Engineer: The target is the response regulator for gln, nitrogen regulator I (NRI), from Bacteroidota.

Target sequence: MQNELIRVMLADDDEDDRLFFKEAFDEIKIKTSVTTLNNGIELMNYLTKPDAVLPHVLFLDLNMPGKTGIDCLKEIKQIDRLKNIAIAIYSTSASDEDIEETFVQGANVYIKKPHEFSTLKNILSDVITLNWQYHTSGLNRDNFLLSI

Starting binder: GKEELLEAKQIFLLAGFEFRQLLQKNPDISESILEALYNAVKGPKEKFLEAIEKIEEEEGEDVSQFYHLFDMFDPELMKRAYERYRKKKKEKQ

Modelled complex:
């Protein structure tokens, strides 16, 4: 039986960032399917199709022109079919204000885009592993912290 | 060594991730429970930082990649975000 494929999606308007993201996942040993989208409008058009195959994890750039990452995050969290998608913010900046706002709006993790490819691979591997283990393992996430 | 660093990393990442998830799903956590959860992440954070500093000091390795992880799961920042979230919920009532 083939191992389950983790579906990963990125919405980011920067072509180089989309390329580096895809290249990083090619080197990560976890079996993934990576789809990139060029902007927030394209992302929401895809996700709102009734027959869309949803990602397990969405990496979301905040600084997209037109429909921003914050706009997408809010919209996704208001749609019942989409609100369980794990959302990782993937931004060039890490201001306290952006981190706090994306927390309030329901993003599962906040990632400041690293400058180095090796760091990018390690962070993406950690995020995918952490998110997948938490949702699919026998570990109950409430038990780890609430058992103190 | 390096095995100790990676173990401390995994404990911190799991604790931080669970903290964030619990806070987002539970807008009415009492102050005493919030403080207990905060302290449960703070300990792993400090141990991970100690392990980073030890490897940097003893082996002279570039550890900059590990500092990126604190931006993701800083328990103090998450506690502040939660207080703002809780306040926003009360104002809607």
């Amino acid at each position: 039986m083939q191992n389950e494929l983790i579906r990963v999606m990125l919405a980011d308007d920067d072509e180089d960032d989309r390329l580096f993201f895809k290249e990083a996942f090619d080197e990560i040993k976890i079996k993934t399917s990576v789809t990139t989208l060029n902007n927030g409008i394209e992302l929401m058009n895809y996700l709102t199709k009734p027959d869309a195959v949803l990602p397990h994890v969405l990496f979301l750039d905040l600084n997209m022109p037109g429909k921003t990452g914050i706009d997408c995050l809010k919209e996704i969290k208001q749609i019942d079919r989409l609100k369980n998608i794990a959302i990782a913010i993937y931004s060039t900046s890490a201001s306290d204000e952006d981190i706090e706002e994306t927390f309030v709006q329901g993003a599962n993790v906040y990632i400041k885009k690293p400058h180095e490819f090796s760091t990018l691979k390690n962070i993406l591997s950690d995020v995918i592993t952490l998110n997948w283990q938490y949702h699919t393992s026998g570990l109950n996430r409430d038990n780890f912290l609430l058992s103190i | 060594g390096k095995e100790e660093l990676l173990e401390a990393k995994q404990i911190f990442l799991l604790a931080g991730f669970e903290f964030r998830q619990l806070l987002q799903k539970n807008p009415d956590i009492s102050e005493s429970i919030l403080e207990a959860l905060y302290n449960a992440v703070k300990g792993p954070k400090e141990k991970f930082l100690e392990a980073i500093e030890k490897i940097e000091e003893e082996e002279g390795e570039d550890v900059s990649q590990f500092y990126h992880l604190f931006d993701m799961f800083d328990p103090e920042l998450m506690k502040r975000a939660y207080e703002r979230y809780r306040k926003k919920k009360k104002e809607k009532q």

Analyst: Every structure here is a computed model of target and binder, and every binding outcome is a prediction rather than a measurement.

Engineer: What does I33E+P44L do to the binder in the first trial?

Analyst: Computed binding goes up, and this becomes the incumbent. Both positions lie in helix 2 and previously made no lasting contact. E33 now forms a salt bridge with target R141, and L44 rests against target I148. Binder D28 also pairs with R141. Matching charge and added nonpolar contact could both help, so neither change gets sole credit.

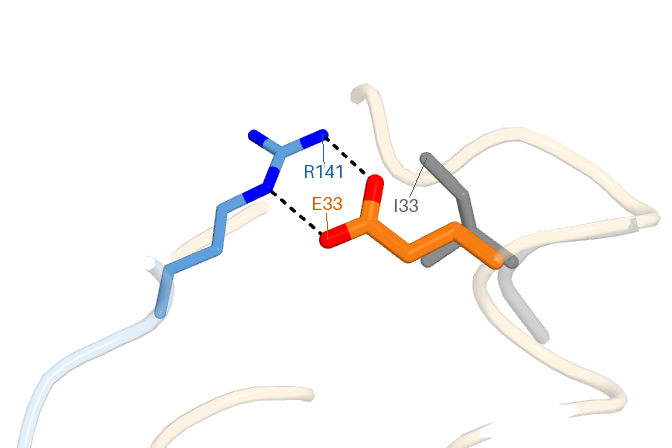
I33E beside target R141, with the old side chain in gray, the new one in orange and the target in blue. In every panel, a dashed line is a polar contact in that particular model; the text goes by what most predictions agree on, which may be fewer bonds.

Engineer: What about K25M+Y82V on that incumbent?

Analyst: The design is predicted to bind more weakly, so it is dropped. In helix 1, methionine cannot keep K25's hydrogen bond to target Y134. In helix 4, V82 still meets target F103, but with a smaller side chain than tyrosine. The bridge from binder D28 to target R141 also disappears. Either change could be responsible.

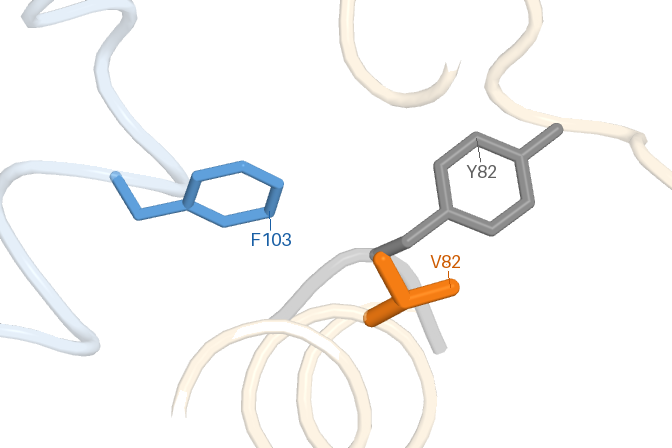
Y82V with target F103.

Engineer: And L23Y+L44M?

Analyst: That pair is computed to be unfavorable. Y23, in helix 1, adds hydrogen bonds to the backbone of target F103 and V104, but binder R20 and Q21 lose theirs to the backbone of target N108. M44 also gives up leucine's contact with target I148. The gains apparently fail to cover the losses, and the incumbent stays.

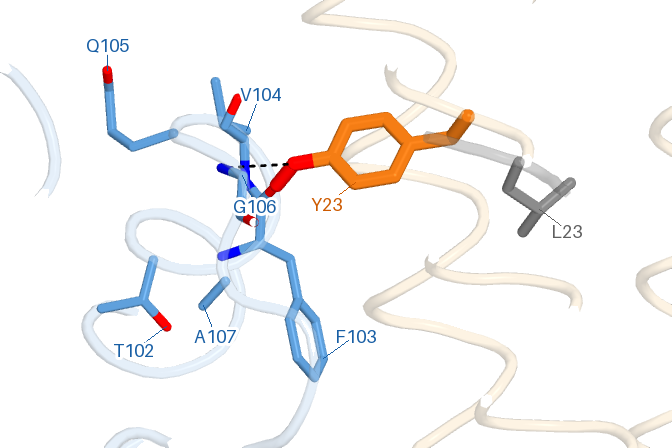
L23Y with target F103, V104 and their neighbors.

Engineer: How does Q65E fare alone?

Analyst: Computed binding is essentially unchanged, and the change is not kept. At this helix 3 position, glutamate touches target T119 and hydrogen-bonds to target N122, just as glutamine does. The similar shape seems to serve equally well.

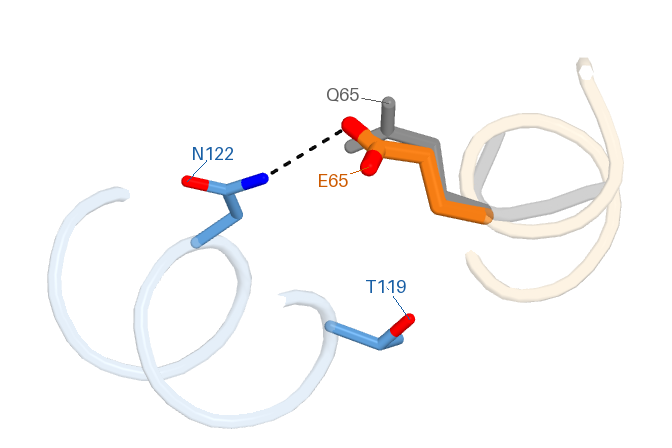
Q65E with target T119 and N122.

Engineer: What happens with R80P?

Analyst: Computed binding goes down, so the incumbent keeps R80. From helix 4, the arginine forms salt bridges with target D96 and E100, whereas proline only grazes E100. Losing the positive charge beside this acidic patch is a likely cause, and proline may also distort the helix.

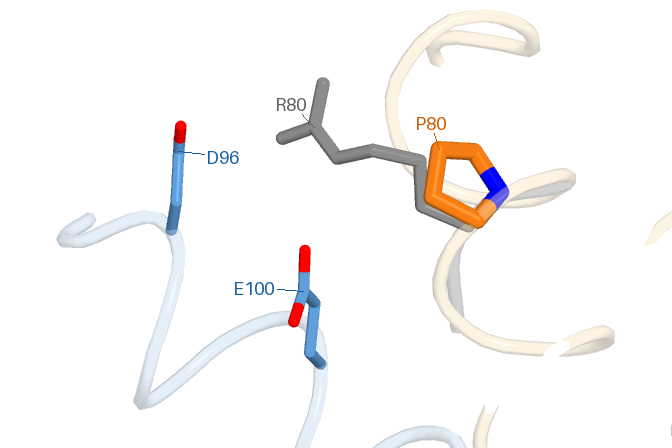
R80P with target D96 and E100.

Engineer: What does L37M give?

Analyst: It is predicted to bind more tightly and becomes the incumbent. In helix 2, methionine lies against target F144 and L145, as leucine did, while binder L22 gains contact with target L139. The flexible, unbranched side chain may fit this nonpolar patch better, though the contacts alone say little about why.

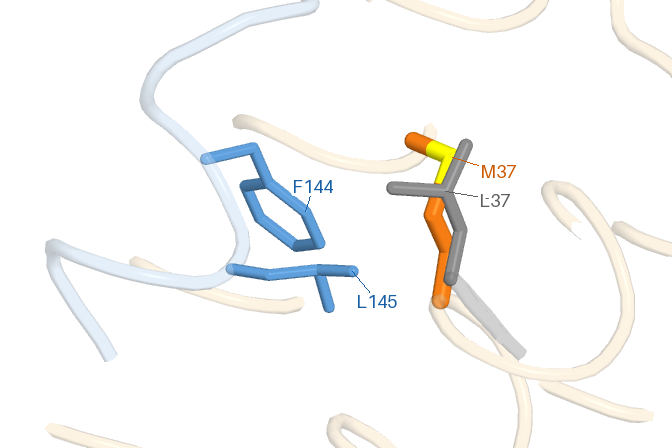
L37M with target F144 and L145.

Engineer: Suppose the next trial is L14R+Q65E.

Analyst: The pair is computed to be favorable, and both changes enter the incumbent. In helix 1, position 14 trades leucine's contact with target L130 for a hydrogen bond from arginine to the backbone of target S147. E65 keeps glutamine's partners, and binder L69 gains contact with target I123. Since Q65E alone was neutral on an earlier incumbent, L14R is the likelier contributor.

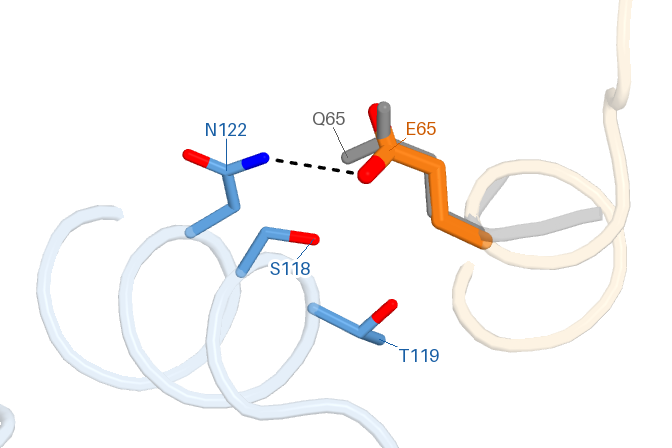
Q65E with target S118, T119 and N122.

Engineer: What about M72L+A81G?

Analyst: Predicted binding stays about level, and neither is kept. L72, in helix 3, retains target V109 and adds I111, but binder H68 loses target K112. In helix 4, A81 sat against target E100 and F103, while glycine only brushes F103 and V104. Gains and losses may cancel, or all may be minor.

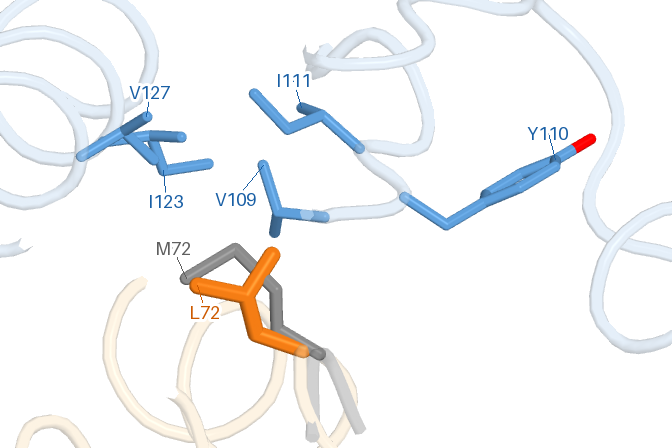
M72L with target V109, I111 and nearby residues.

Engineer: And R20N+K25E, both in helix 1?

Analyst: Computed binding hardly moves, so the incumbent stands. N20 keeps arginine's hydrogen bonds to the backbone of target A107 and N108, but loses its packing against F103, N108 and V109. E25 hydrogen-bonds to target Y134, which K25 only skims in this incumbent. That might offset the shorter side chain at 20.

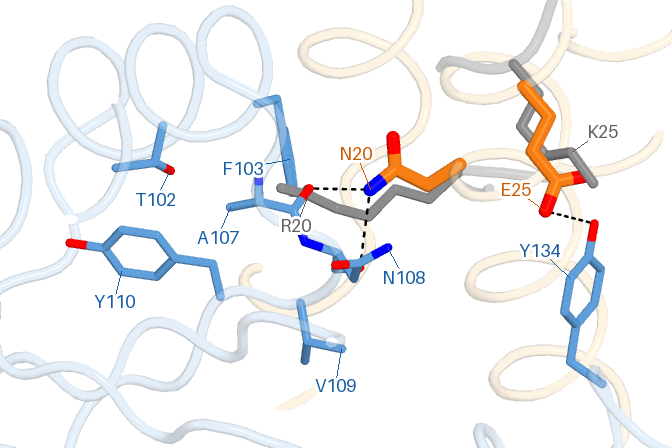
R20N+K25E with target residues including F103, A107, N108 and Y134.

Engineer: Does L22I make a difference?

Analyst: It is computed to be roughly neutral and is set aside. Isoleucine at this helix 1 position retains target N140, R141 and F144 but loses L139. That contact with L139 therefore looks dispensable here.

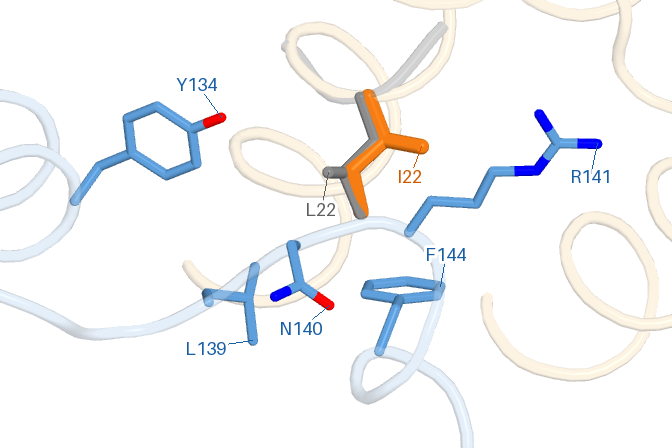
L22I with target L139, N140, R141 and F144.

Engineer: What if it is paired, as L22I+E91A?

Analyst: Predicted binding again matches the incumbent's, and neither change is kept. I22 makes the same contacts as before. Position 91, in helix 4, has no lasting target partner as either glutamate or alanine, which probably explains why it adds nothing.

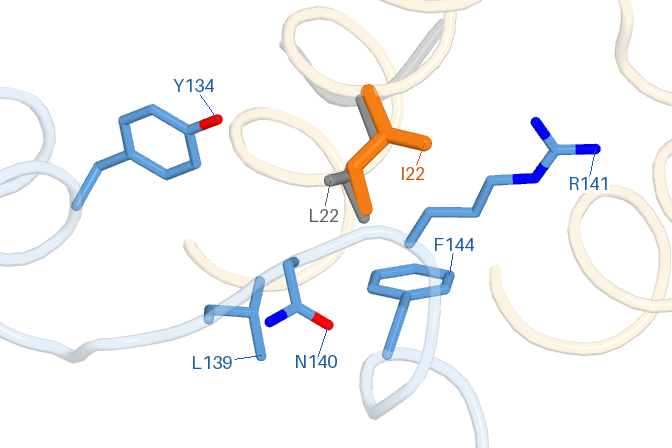
L22I with target Y134, L139, N140, R141 and F144.

Engineer: How about M72L+Y85K?

Analyst: There is no real shift in computed binding, so the incumbent remains. L72 again adds target I111 while binder H68 loses target K112. In helix 4, position 85 exchanges tyrosine's contact with target F103 for lysine's with V104. An aromatic ring seems optional there.

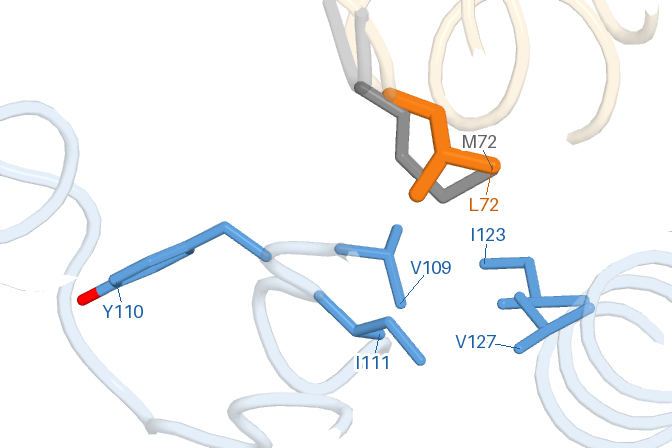
M72L with target V109, I111, I123 and their neighbors.

Engineer: And R20N+M72L?

Analyst: Together they are predicted to bind more weakly and are rejected. L72 still reaches target V109 and I111. N20 keeps its hydrogen bond to the backbone of target N108 but loses the one to A107, and binder Q24 loses its bond to the backbone of target F103. Each change appeared in neutral pairs, so the cost may depend on the combination, or K25E may have compensated earlier.

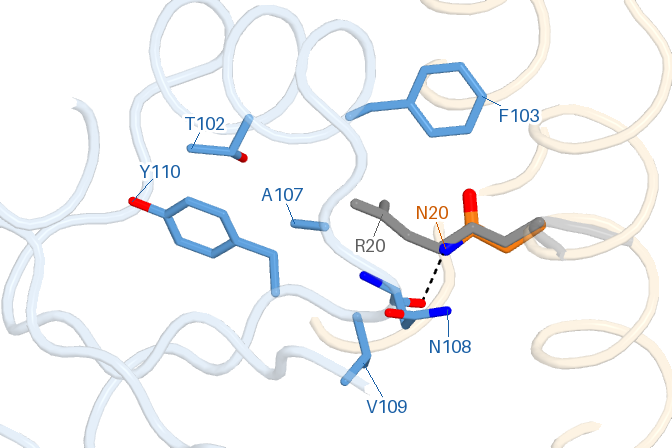
R20N with target F103, A107, N108 and V109.

Engineer: What comes of F17L+F73Q?

Analyst: Computed binding goes down sharply, and the incumbent is retained. F17, in helix 1, lay against target L130, N131 and Y134. Leucine keeps L130 but shifts to W132 and H135. F73, in a loop, covered target V109 and L130, while glutamine scarcely reaches V109. Binder Q21 also loses its hold on target N108. Removing both rings probably undermines a shared hydrophobic core, though their separate costs are unknown.

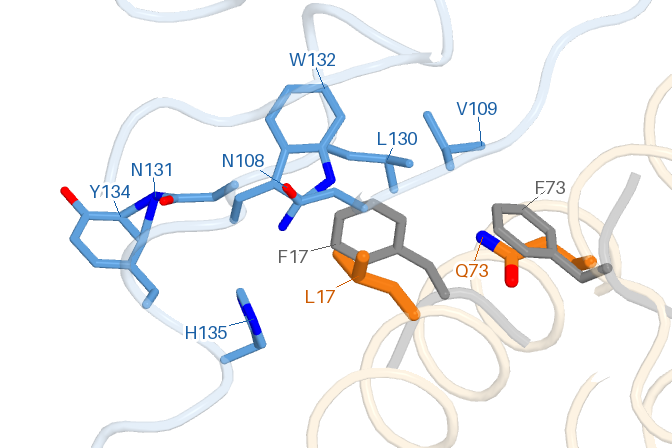
F17L+F73Q with target residues including V109, L130 and Y134.

Engineer: What does E18A+A36E do?

Analyst: The design is predicted to bind about as well as the incumbent, which stays. In helix 1, A18 keeps glutamate's contacts with target L139 and F144 and adds Y134. In helix 2, E36 rests on target L145, which alanine hardly reached. Neither glutamate forms a salt bridge, so charge seems to matter little at these positions.

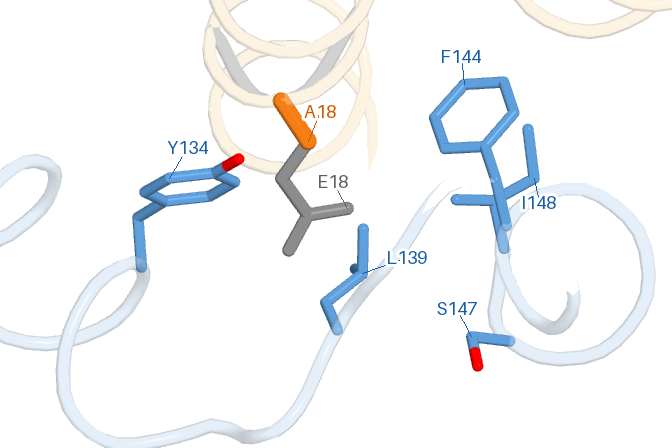
E18A with target Y134, L139, F144 and nearby residues.

Engineer: And K9Y+E18W?

Analyst: This combination is computed to be unfavorable and is discarded. In helix 1, Y9 replaces lysine's salt bridge to target D126 with a hydrogen bond. W18 extends to target Y134, S147 and I148, yet binder E65 loses target T119 and N122, and binder H68 loses target P114. The missing charge could be to blame, or the bulky ring could be displacing the binder.

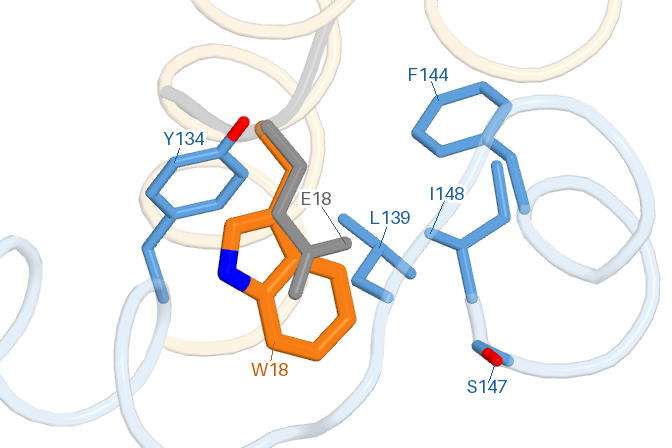
E18W with target Y134, L139, F144, S147 and I148.

Engineer: What about F17Y+L23Y?

Analyst: Computed binding goes down, so neither is carried forward. Y17 keeps phenylalanine's partners, adds target V109 and hydrogen-bonds to target N131. Y23 makes only glancing contact with target F103, where leucine sat closely. As in the earlier L23Y trial, binder R20 and Q21 lose their bonds to the backbone of target N108. That repetition casts suspicion on L23Y without clearing F17Y.

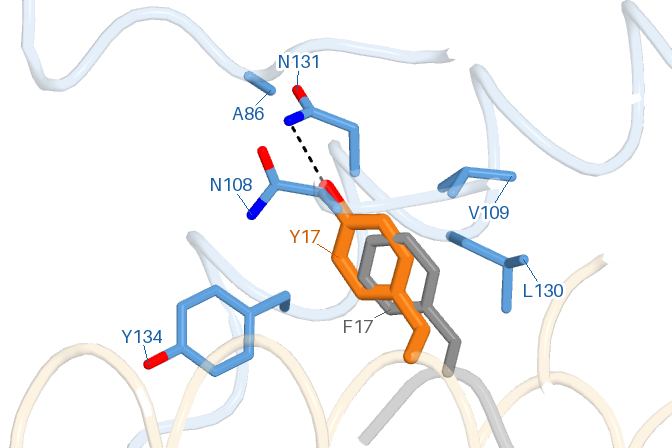
F17Y with target V109, L130, N131 and Y134.

Engineer: How does L77I turn out?

Analyst: Predicted binding is much the same, and the incumbent keeps leucine. Isoleucine at this helix 4 position holds target I99 but loses D96. The nonpolar contact it preserves may be the more important one.

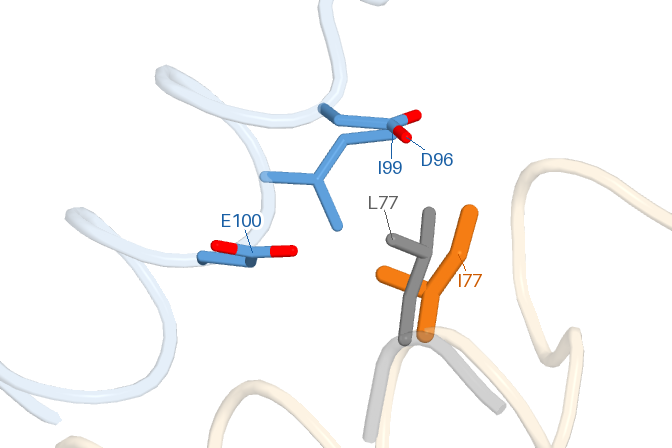
L77I with target D96, I99 and E100.

Engineer: Which design is best overall?

Analyst: The incumbent carrying L14R+I33E+L37M+P44L+Q65E. It is predicted to bind far more tightly than the starting design, and its interface is modeled with confidence.

Final binder: GKEELLEAKQIFLRAGFEFRQLLQKNPDISESELEAMYNAVKGLKEKFLEAIEKIEEEEGEDVSEFYHLFDMFDPELMKRAYERYRKKKKEKQ

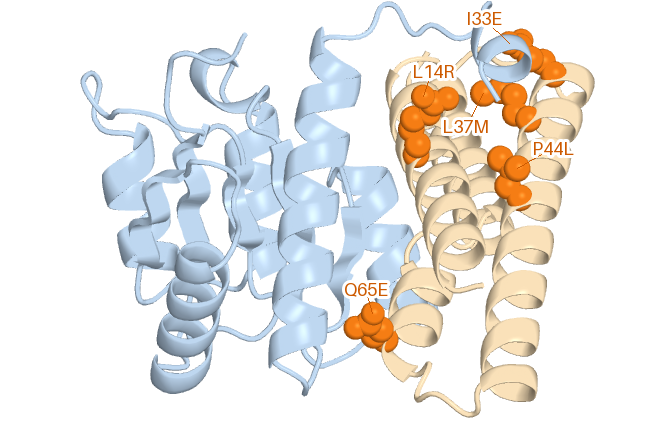
The final complex, with the target in pale blue, the binder in pale orange and side chains that differ from the start as orange spheres.

Engineer: So what does this target want from a binder?

Analyst: The predictions favor a hydrophobic center, with binder F17 and F73 covering target V109, L130 and Y134. Beside it, binder R20, Q21 and Q24 hydrogen-bond to the target backbone at F103, A107 and N108, while binder L23 and Y82 lie against target F103. Toward the target's C-terminus, they favor methionine at binder 37 against F144 and, with less certain individual credit, leucine at 44 against I148 and arginine at 14 reaching the backbone of S147.

Around the edges, the favored design matches charges: binder R80 with target D96 and E100, binder K9 with target D126, and binder D28 and E33 with target R141. Similar side chains appear interchangeable at binder 22, 65 and 77.

The predictions argue against replacing both central phenylalanines with nonaromatic residues, and against proline at 80. Tyrosine at 23 and tryptophan at 18 also warrant caution, though they appear only in pairs. Added contacts from a larger side chain do not appear to help when established ones are lost elsewhere.